Q: What are the starting sequences?

A: The target is a cupin domain protein from Xanthobacter, annotated as (S)-ureidoglycine aminohydrolase: MMPMRHRIREAAMTVRSIRFDPRPAVEAASSTTVHEWYQDRTGAFSAGFWASHPCEIAVTYEEDEFCVLIEGTVELTDASGHTETYEAGASFLIPSGFTGTWKSVTAVRKFYVVHLPKAPAAQTSTG

The binder is an antibody Fv, with heavy (HC) and light (LC) chains each numbered sequentially: VH: QVQLLESGAELARPGASVKLSCKASGYFFTFYKMQWVRQRPGQGLEWIGAIIPRAGRTRYSQKFKGKATLTADTSSSTASMQLSSLASEDSAVYYCARLFMGLDYWGQGTSVTVSS VL: DIQMTQSPSSLSASLGGKVTITCKANQDIIKFLAWYQHKPGKGPRLLIYYASKLYSGISSRFSGSGSGRDYSFSISNLEPEDAATYYCLQYLKSPYTFGGGTKLEIK

The predicted pose of the binder on its target:
């Protein structure tokens, strides 16, 4: 058996693909579960799985989030009151600036990819 | 269960700096924004700022720009606030709070006393 | 910045009674409003979020309502443990802003 230290060094020099397990379970004592499989070194980009029991939350997104709904039904309602309903298998994007509610109508699981856009330069000067 | 445990009381002289910490447990720290709020003696609650722990992106109330510096260490699930150039007006109880369904979990508060 | 005007600043009420506290924003906050209970020596406790949604584990004696700029919070069937200071918070956009608080005394 090759020494683990030698194999780790070789793997650390090589950029490899990362396998995600798509089936995290929601813990009985928790309202949500996160299993994040990848985060880049800046923290602006990440990917993984999120699951929840039925819930409704008010959200203000600073990130772009791409979602694939694995299980359940989600209602997204925007600031105007318009509601989109997504079922298992749906792909959708929640763009940065979205304001409204996320409703897990049933227990849900989703694959997510998030990207935190760079702050506009004027935002820090007008802040 | 979700818990935010804040560091102990601080006694400081004018002009000094202190660093307050807030250790999170029971949830995935990097996924949720962390907020800081203070209450001066006899005053109401006052929002200081927020941090996105994953990226370290911060926002501050204008009053606290230059006074407070927020950081997060995702490996230890700890948010921190440094208060610089302390004055008697900075004596207060300082809270951390998670943003999800509003500010739904709060630390117990850290008392900062600046004696002149 | 969004300003929150909370009324009244204090009130006194009898056990078993009902009180109502209001918060008014200077612009539409589209229900991004929460209500907190704060007792000395403890961190604030979330009671109501998104204007009217009861937080998990909170008694249904607490309720909230409103939209736009005008929001209300009520406590029914008052208990001795309800003596506290209550705050609204808008969390639509930074800087987040609290109302001035309402100190509730139970006679």
């Amino acid at each position: 058996m090759m020494p683990m230290r030698h194999r780790i060094r070789e793997a650390a020099m090589t950029v490899r693909s990362i396998r995600f397990d798509p089936r995290p379970a929601v813990e009985a004592a928790s309202s949500t579960t996160v299993h994040e499989w990848y985060q880049d070194r800046t923290g602006a980009f990440s990917a993984g799985f999120w699951a929840s029991h039925p819930c409704e939350i008010a959200v203000t997104y600073e990130e772009d989030e791409f979602c694939v709904l694995i299980e359940g039904t989600v209602e997204l309602t925007d600031a105007s009151g318009h509601t989109e309903t997504y079922e298992a298998g749906a792909s959708f994007l929640i763009p940065s600036g979205f304001t409204g509610t996320w409703k897990s109508v049933t227990a849900v699981r989703k694959f997510y990819v998030v990207h935190l856009p760079k702050a506009p330069a004027a935002q820090t000067s007008t802040g | 269960q979700v818990q935010l445990l804040e560091s102990g009381a601080e006694l400081a002289r004018p002009g000094a700096s202190v660093k307050l910490s807030c250790k999170a447990s029971g949830y995935f720290f990097t996924f949720y924004k962390m907020q800081w709020v203070r209450q001066r003696p006899g005053q109401g609650l006052e929002w200081i700022g927020a941090i996105i722990p994953r990226a370290g992106r911060t926002r501050y109330s204008q009053k606290f720009k230059g006074k407070a510096t927020l950081t997060a260490d995702t490996s230890s699930s700890t948010a921190s606030m440094q208060l610089s150039s302390l004055a008697s007006e900075d004596s207060a109880v300082y809270y951390c709070a998670r943003l999800f369904m509003g500010l739904d979990y709060w630390g117990q508060g850290t008392s900062v006393t600046v004696s002149s | 910045d969004i300003q929150m005007t909370q009324s009244p600043s204090s009130l006194s009420a009898s056990l078993g009674g009902k009180v109502t506290i209001t918060c008014k924003a200077n612009q539409d906050i589209i229900k991004f409003l929460a209500w907190y209970q704060h007792k000395p020596g403890k961190g604030p406790r979330l009671l109501i979020y998104y204007a009217s949604k009861l937080y998990s584990g909170i008694s249904s004696r607490f309720s909230g309502s409103g939209s736009g700029r005008d929001y209300s919070f009520s406590i029914s069937n008052l208990e001795p443990e309800d003596a506290a200071t209550y705050y609204c918070l808008q969390y639509l956009k930074s800087p987040y802003t609290f109302g001035g608080g309402t100190k509730l005394e139970i006679k």

Q: Where does it sit?

A: Mostly on the target's strands, covering hydrophobic V34, W50, I57 and Y112 and acidic E36, E56, E62 and E63. All structures and outcomes here are computed predictions about the interface, not measurements.

Q: HC I52 touches target L116, LC F32 lies against A58, V59 and T99, and LC L92 grazes T60 and T99. Is predicted binding up, down or flat with HC I52→V/LC F32→V/LC L92→Y?

A: Down. LC Y92 rests on T99, but LC V32 keeps only A58 and HC V52 hardly reaches L116. The smaller side chains probably cover too little surface.

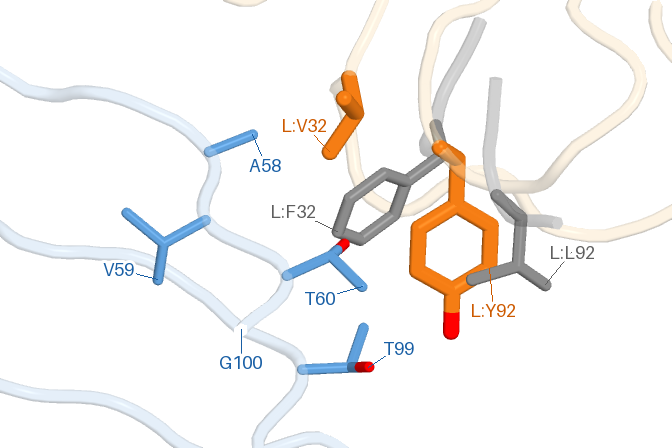
LC F32→V/L92→Y near target A58, V59 and T99, with old side chains gray, new ones orange and target residues blue. The close-ups each come from a single predicted structure, whose polar contacts are dashed; only those that persist from model to model count as bonds in the text.

Q: HC K33 pairs with target E62, and HC F100 touches T32 and I57. Which way does predicted affinity move with HC K33→G/HC F100→L/LC F32→L?

A: Sharply downward, with no reliable placement on the target. Losing a salt bridge and two aromatic rings together may be too much.

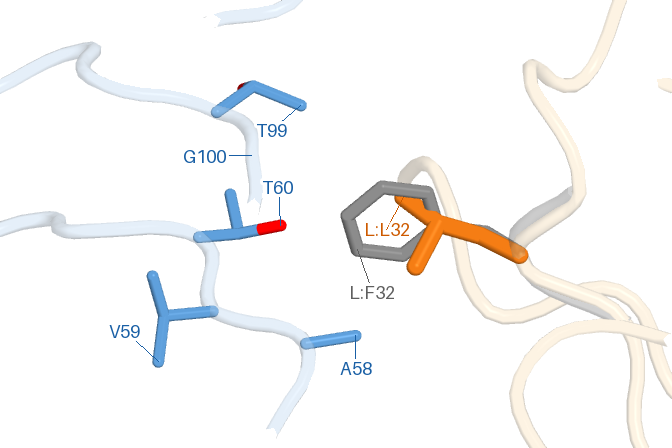
LC F32→L, laid onto the earlier pose, near target A58, V59 and T99.

Q: HC Y32 hydrogen-bonds to target T32, HC M101 touches I57, and framework LC Y49 bonds to E56's backbone. Is modelled binding lower or higher after HC Y32→N/HC M101→F/LC Y49→I?

A: Much lower, and the complex becomes uncertain. Both tyrosine hydrogen bonds are plausibly lost.

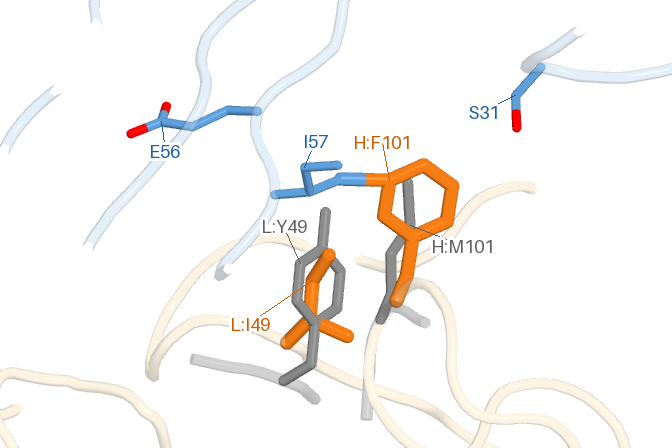
HC M101→F/LC Y49→I near target S31, E56 and I57.

Q: HC R57 touches target L116 and A119 and bonds to P117's backbone; LC Y50 touches A58 and T101. True or false: HC R57→V/LC Y50→I is predicted to favor binding.

A: True, and it becomes the running best. HC V57 meets P120, while LC I50 fits against E56, I57 and A58. Aliphatic packing may suit this strand, though either substitution could be responsible. HC R54 loses its salt bridge to E63.

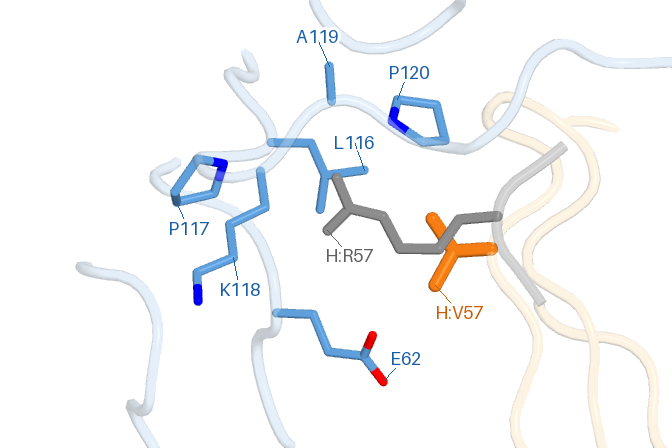
HC R57→V near target L116, P117, A119 and P120.

Q: HC F28 touches target V34 and E36; HC R54 pairs with E36 and hydrogen-bonds to S46. True or false: HC F28→E/R54→Y/M101→H changes predicted binding very little.

A: False; it deteriorates greatly, with no dependable pose. Adding a negative charge and removing a positive one beside E36 is likely unfavorable.

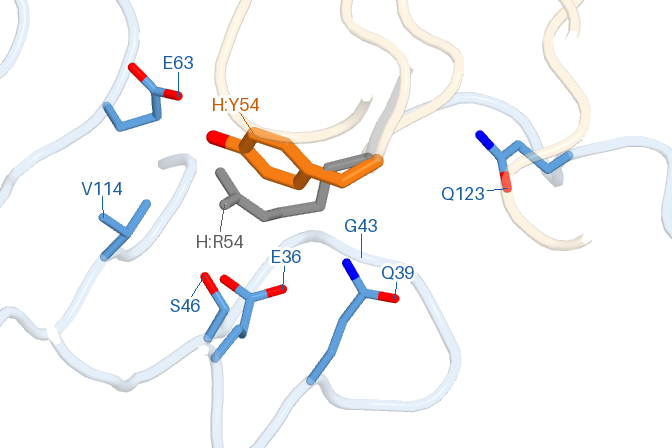
HC R54→Y, laid onto the earlier pose, near target E36, S46 and E63.

Q: LC I30 touches target A79. Is expected binding up, down or flat with HC R54→T/HC M101→Y/LC I30→W?

A: Far down, and the antibody has no clear position. Threonine cannot replace arginine's charge or reach, and the two larger rings may crowd the interface.

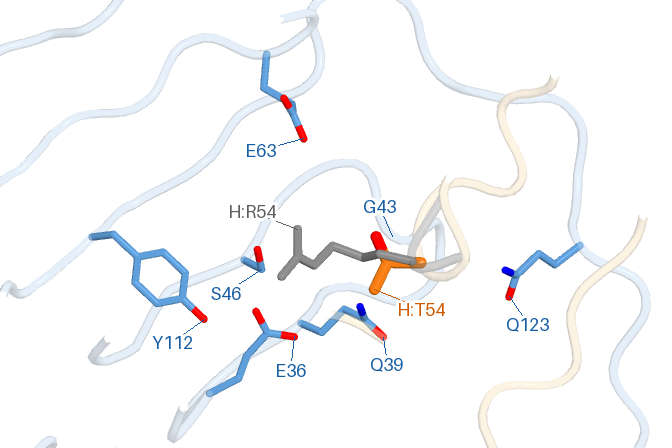
HC R54→T, laid onto the earlier pose, near target E36, S46 and E63.

Q: HC F31 contacts target V34, W50 and Y112, and HC R59 pairs with E62. Which way does computed affinity move with HC F31→L/R59→I?

A: Downward. HC L31 retains only V34, and HC I59 merely brushes E62. Lost aromatic packing and the lost salt bridge probably both contribute.

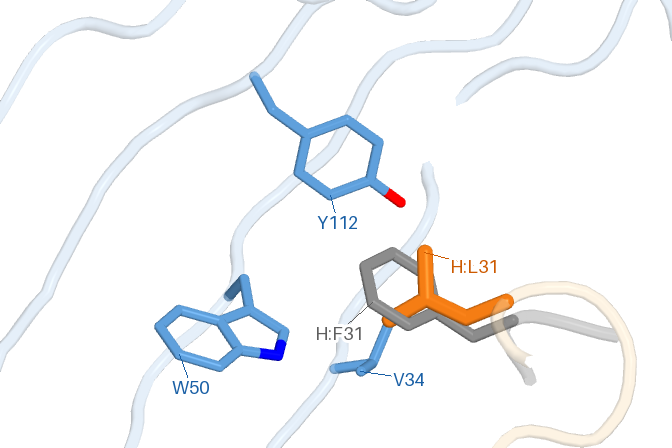
HC F31→L near target V34, W50 and Y112.

Q: LC K53 forms a salt bridge with target E56, which LC I50 also touches. Is predicted binding lower or higher after HC F31→W/LC I50→L/LC K53→H?

A: Higher, making this the running best. HC W31 keeps V34, W50 and Y112, perhaps covering them more fully. LC L50 adds T101, LC H53 hydrogen-bonds to E56, and HC R54 regains E63. No single substitution can claim the gain.

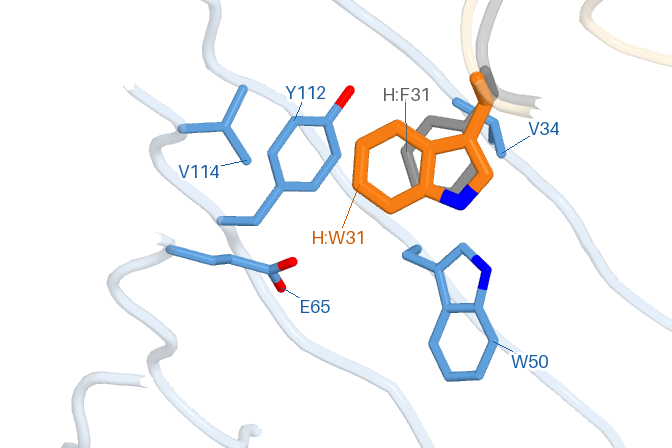
HC F31→W near target V34, W50 and Y112.

Q: HC F100 now touches target T32, W50 and I57, and LC Y91 touches A58. True or false: HC R59→Y/HC F100→W/LC Y91→M is predicted to favor binding.

A: False; it strongly disfavors binding, leaving no trustworthy pose. HC R59's charge is gone from beside E62, and tryptophan may be too bulky at HC 100.

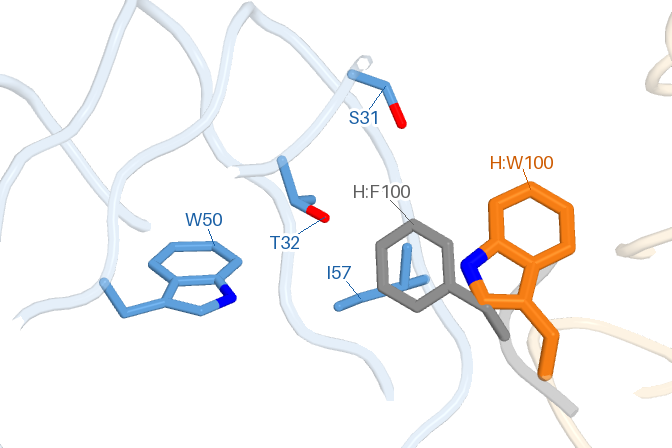
HC F100→W near target T32, W50 and I57.

Q: HC Y32 still bonds to target T32, and HC R54 pairs with E36 and E63. True or false: HC F28→W/Y32→F/R54→Y changes modelled binding very little.

A: False; it deteriorates badly, and the docking is uncertain. Removing a hydrogen-bonding hydroxyl and a charge could explain it.

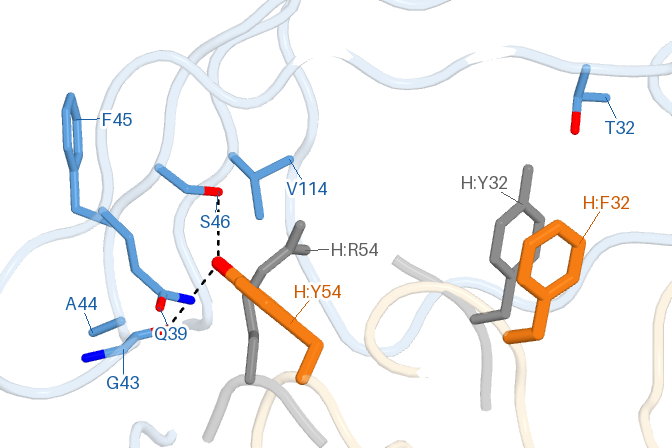
HC R54→Y/Y32→F near target T32, Q39 and S46.

Q: LC Y49 now only skims target E56. Is predicted binding up, down or flat with HC R54→T/LC Y49→K?

A: Far down, without a credible pose. LC Y49 makes so little contact that suspicion falls on losing HC R54, although the tyrosine might support neighboring loops.

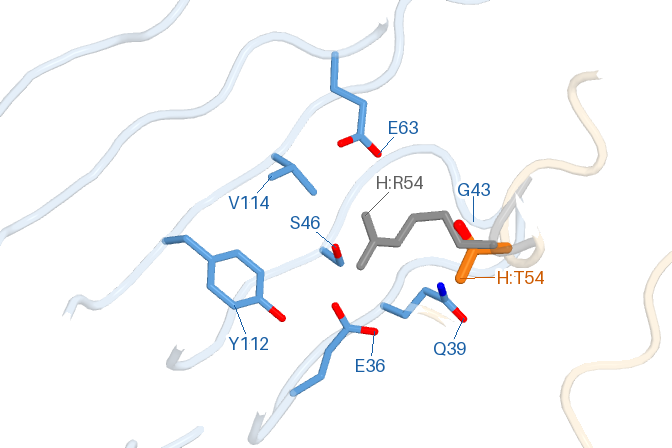
HC R54→T, laid onto the earlier pose, near target E36, S46 and E63.

Q: LC F32 now covers target A58, T99 and G100, and LC H53 bonds to E56. Which way does expected affinity move with HC Y32→P/LC F32→L/LC H53→T?

A: Steeply downward. HC P32 and LC T53 make no lasting contact, LC L32 keeps only A58, and HC R54 loses E36. The replacements seem too short to reach their partners.

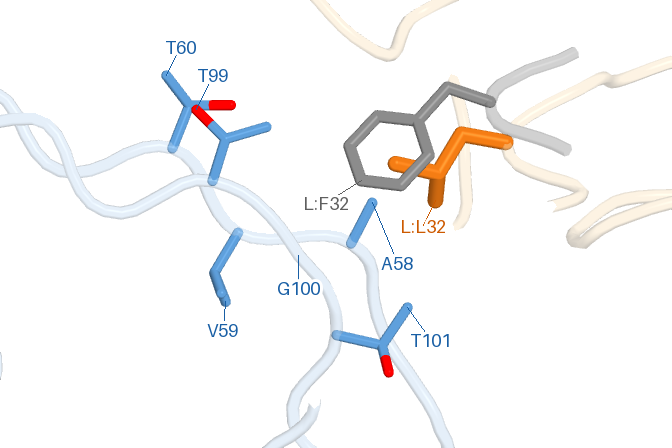
LC F32→L near target A58, T99 and G100.

Q: HC K33 pairs with target E62 and bonds to T60's backbone. Is computed binding lower or higher after HC K33→H/R54→H?

A: Much lower, with no settled arrangement. Histidine is shorter and mostly neutral, so it probably cannot sustain either residue's salt bridges.

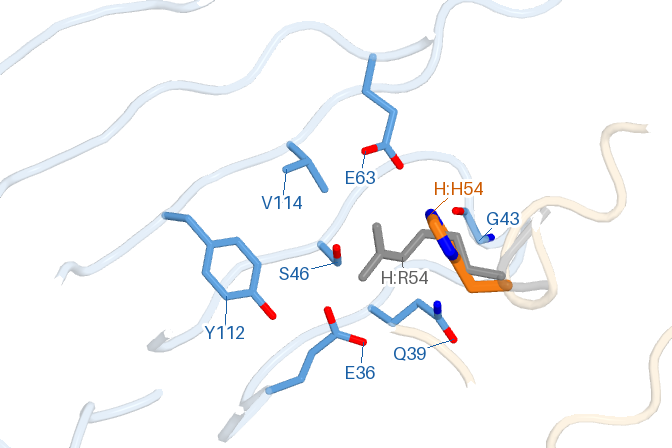
HC R54→H, laid onto the earlier pose, near target E36, S46 and E63.

Q: HC M101 now grazes target C55 and I57, while LC L50 contacts E56 through A58 and T101. True or false: HC R59→S/HC M101→I/LC L50→Y is predicted to favor binding.

A: False; it heavily disfavors binding, and placement is unreliable. The starting design accommodates LC Y50, so losing HC R59's salt bridge or branching at HC 101 seems the likelier cause.

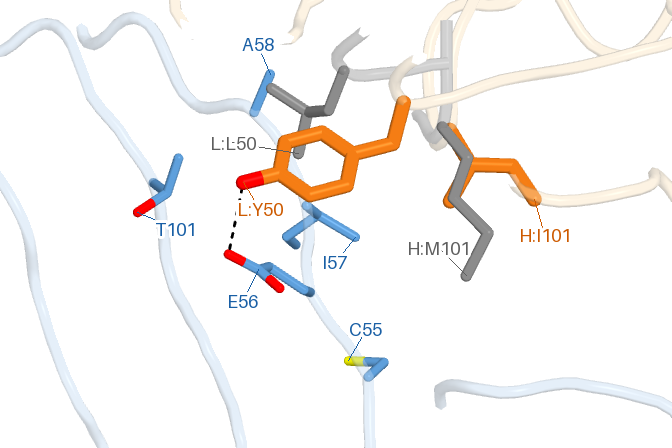
LC L50→Y/HC M101→I near target E56, I57 and A58.

Q: HC T30 hardly touches target E36, HC I52 now rests on E62, and HC F100 contacts T32, W50 and I57. True or false: HC T30→R/I52→L/F100→V changes predicted binding very little.

A: False; it improves, giving a new running best. HC R30 takes over the E36 salt bridge from HC R54 and touches Q39, while HC L52 stays on E62. HC V100 makes only faint contact, but HC Y32 gains a hydrogen bond to W50, perhaps using the freed space. The individual contributions remain unresolved.

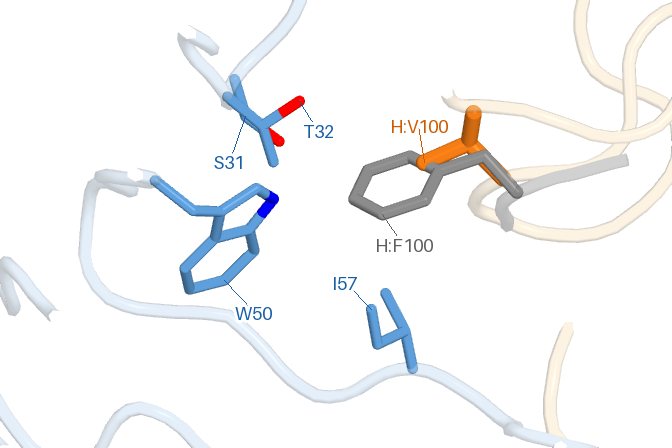
HC F100→V near target T32, W50 and I57.

Q: Which design is best overall?

A: That last variant, predicted to bind far better than the start, with a confidently modelled interface. It carries HC T30→R/F31→W/I52→L/R57→V/F100→V and LC Y50→L/K53→H: VH: QVQLLESGAELARPGASVKLSCKASGYFFRWYKMQWVRQRPGQGLEWIGAILPRAGVTRYSQKFKGKATLTADTSSSTASMQLSSLASEDSAVYYCARLVMGLDYWGQGTSVTVSS VL: DIQMTQSPSSLSASLGGKVTITCKANQDIIKFLAWYQHKPGKGPRLLIYLASHLYSGISSRFSGSGSGRDYSFSISNLEPEDAATYYCLQYLKSPYTFGGGTKLEIK

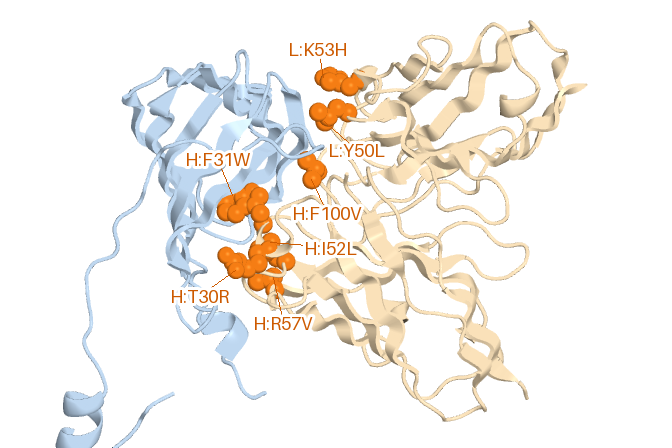
The final complex, with the target pale blue, the binder pale orange and changed side chains as orange spheres.

Q: What does this target want from a binder?

A: The predictions favor long, positive side chains facing its glutamates: HC R30 at E36, HC K33 and R59 at E62, and HC R54 at E63. They favor a large aromatic at HC 31 against V34, W50 and Y112, a hydrogen-bonding tyrosine at HC 32, and phenylalanine at LC 32 over A58 and T99. Aliphatic residues appear to suit HC 52, HC 57 and LC 50, and histidine at LC 53 can engage E56.

They argue against neutralizing HC 33, 54 or 59, shrinking HC 31 or LC 32, or replacing HC Y32 or M101. Substitutions always come in groups here, so each preference is an inference.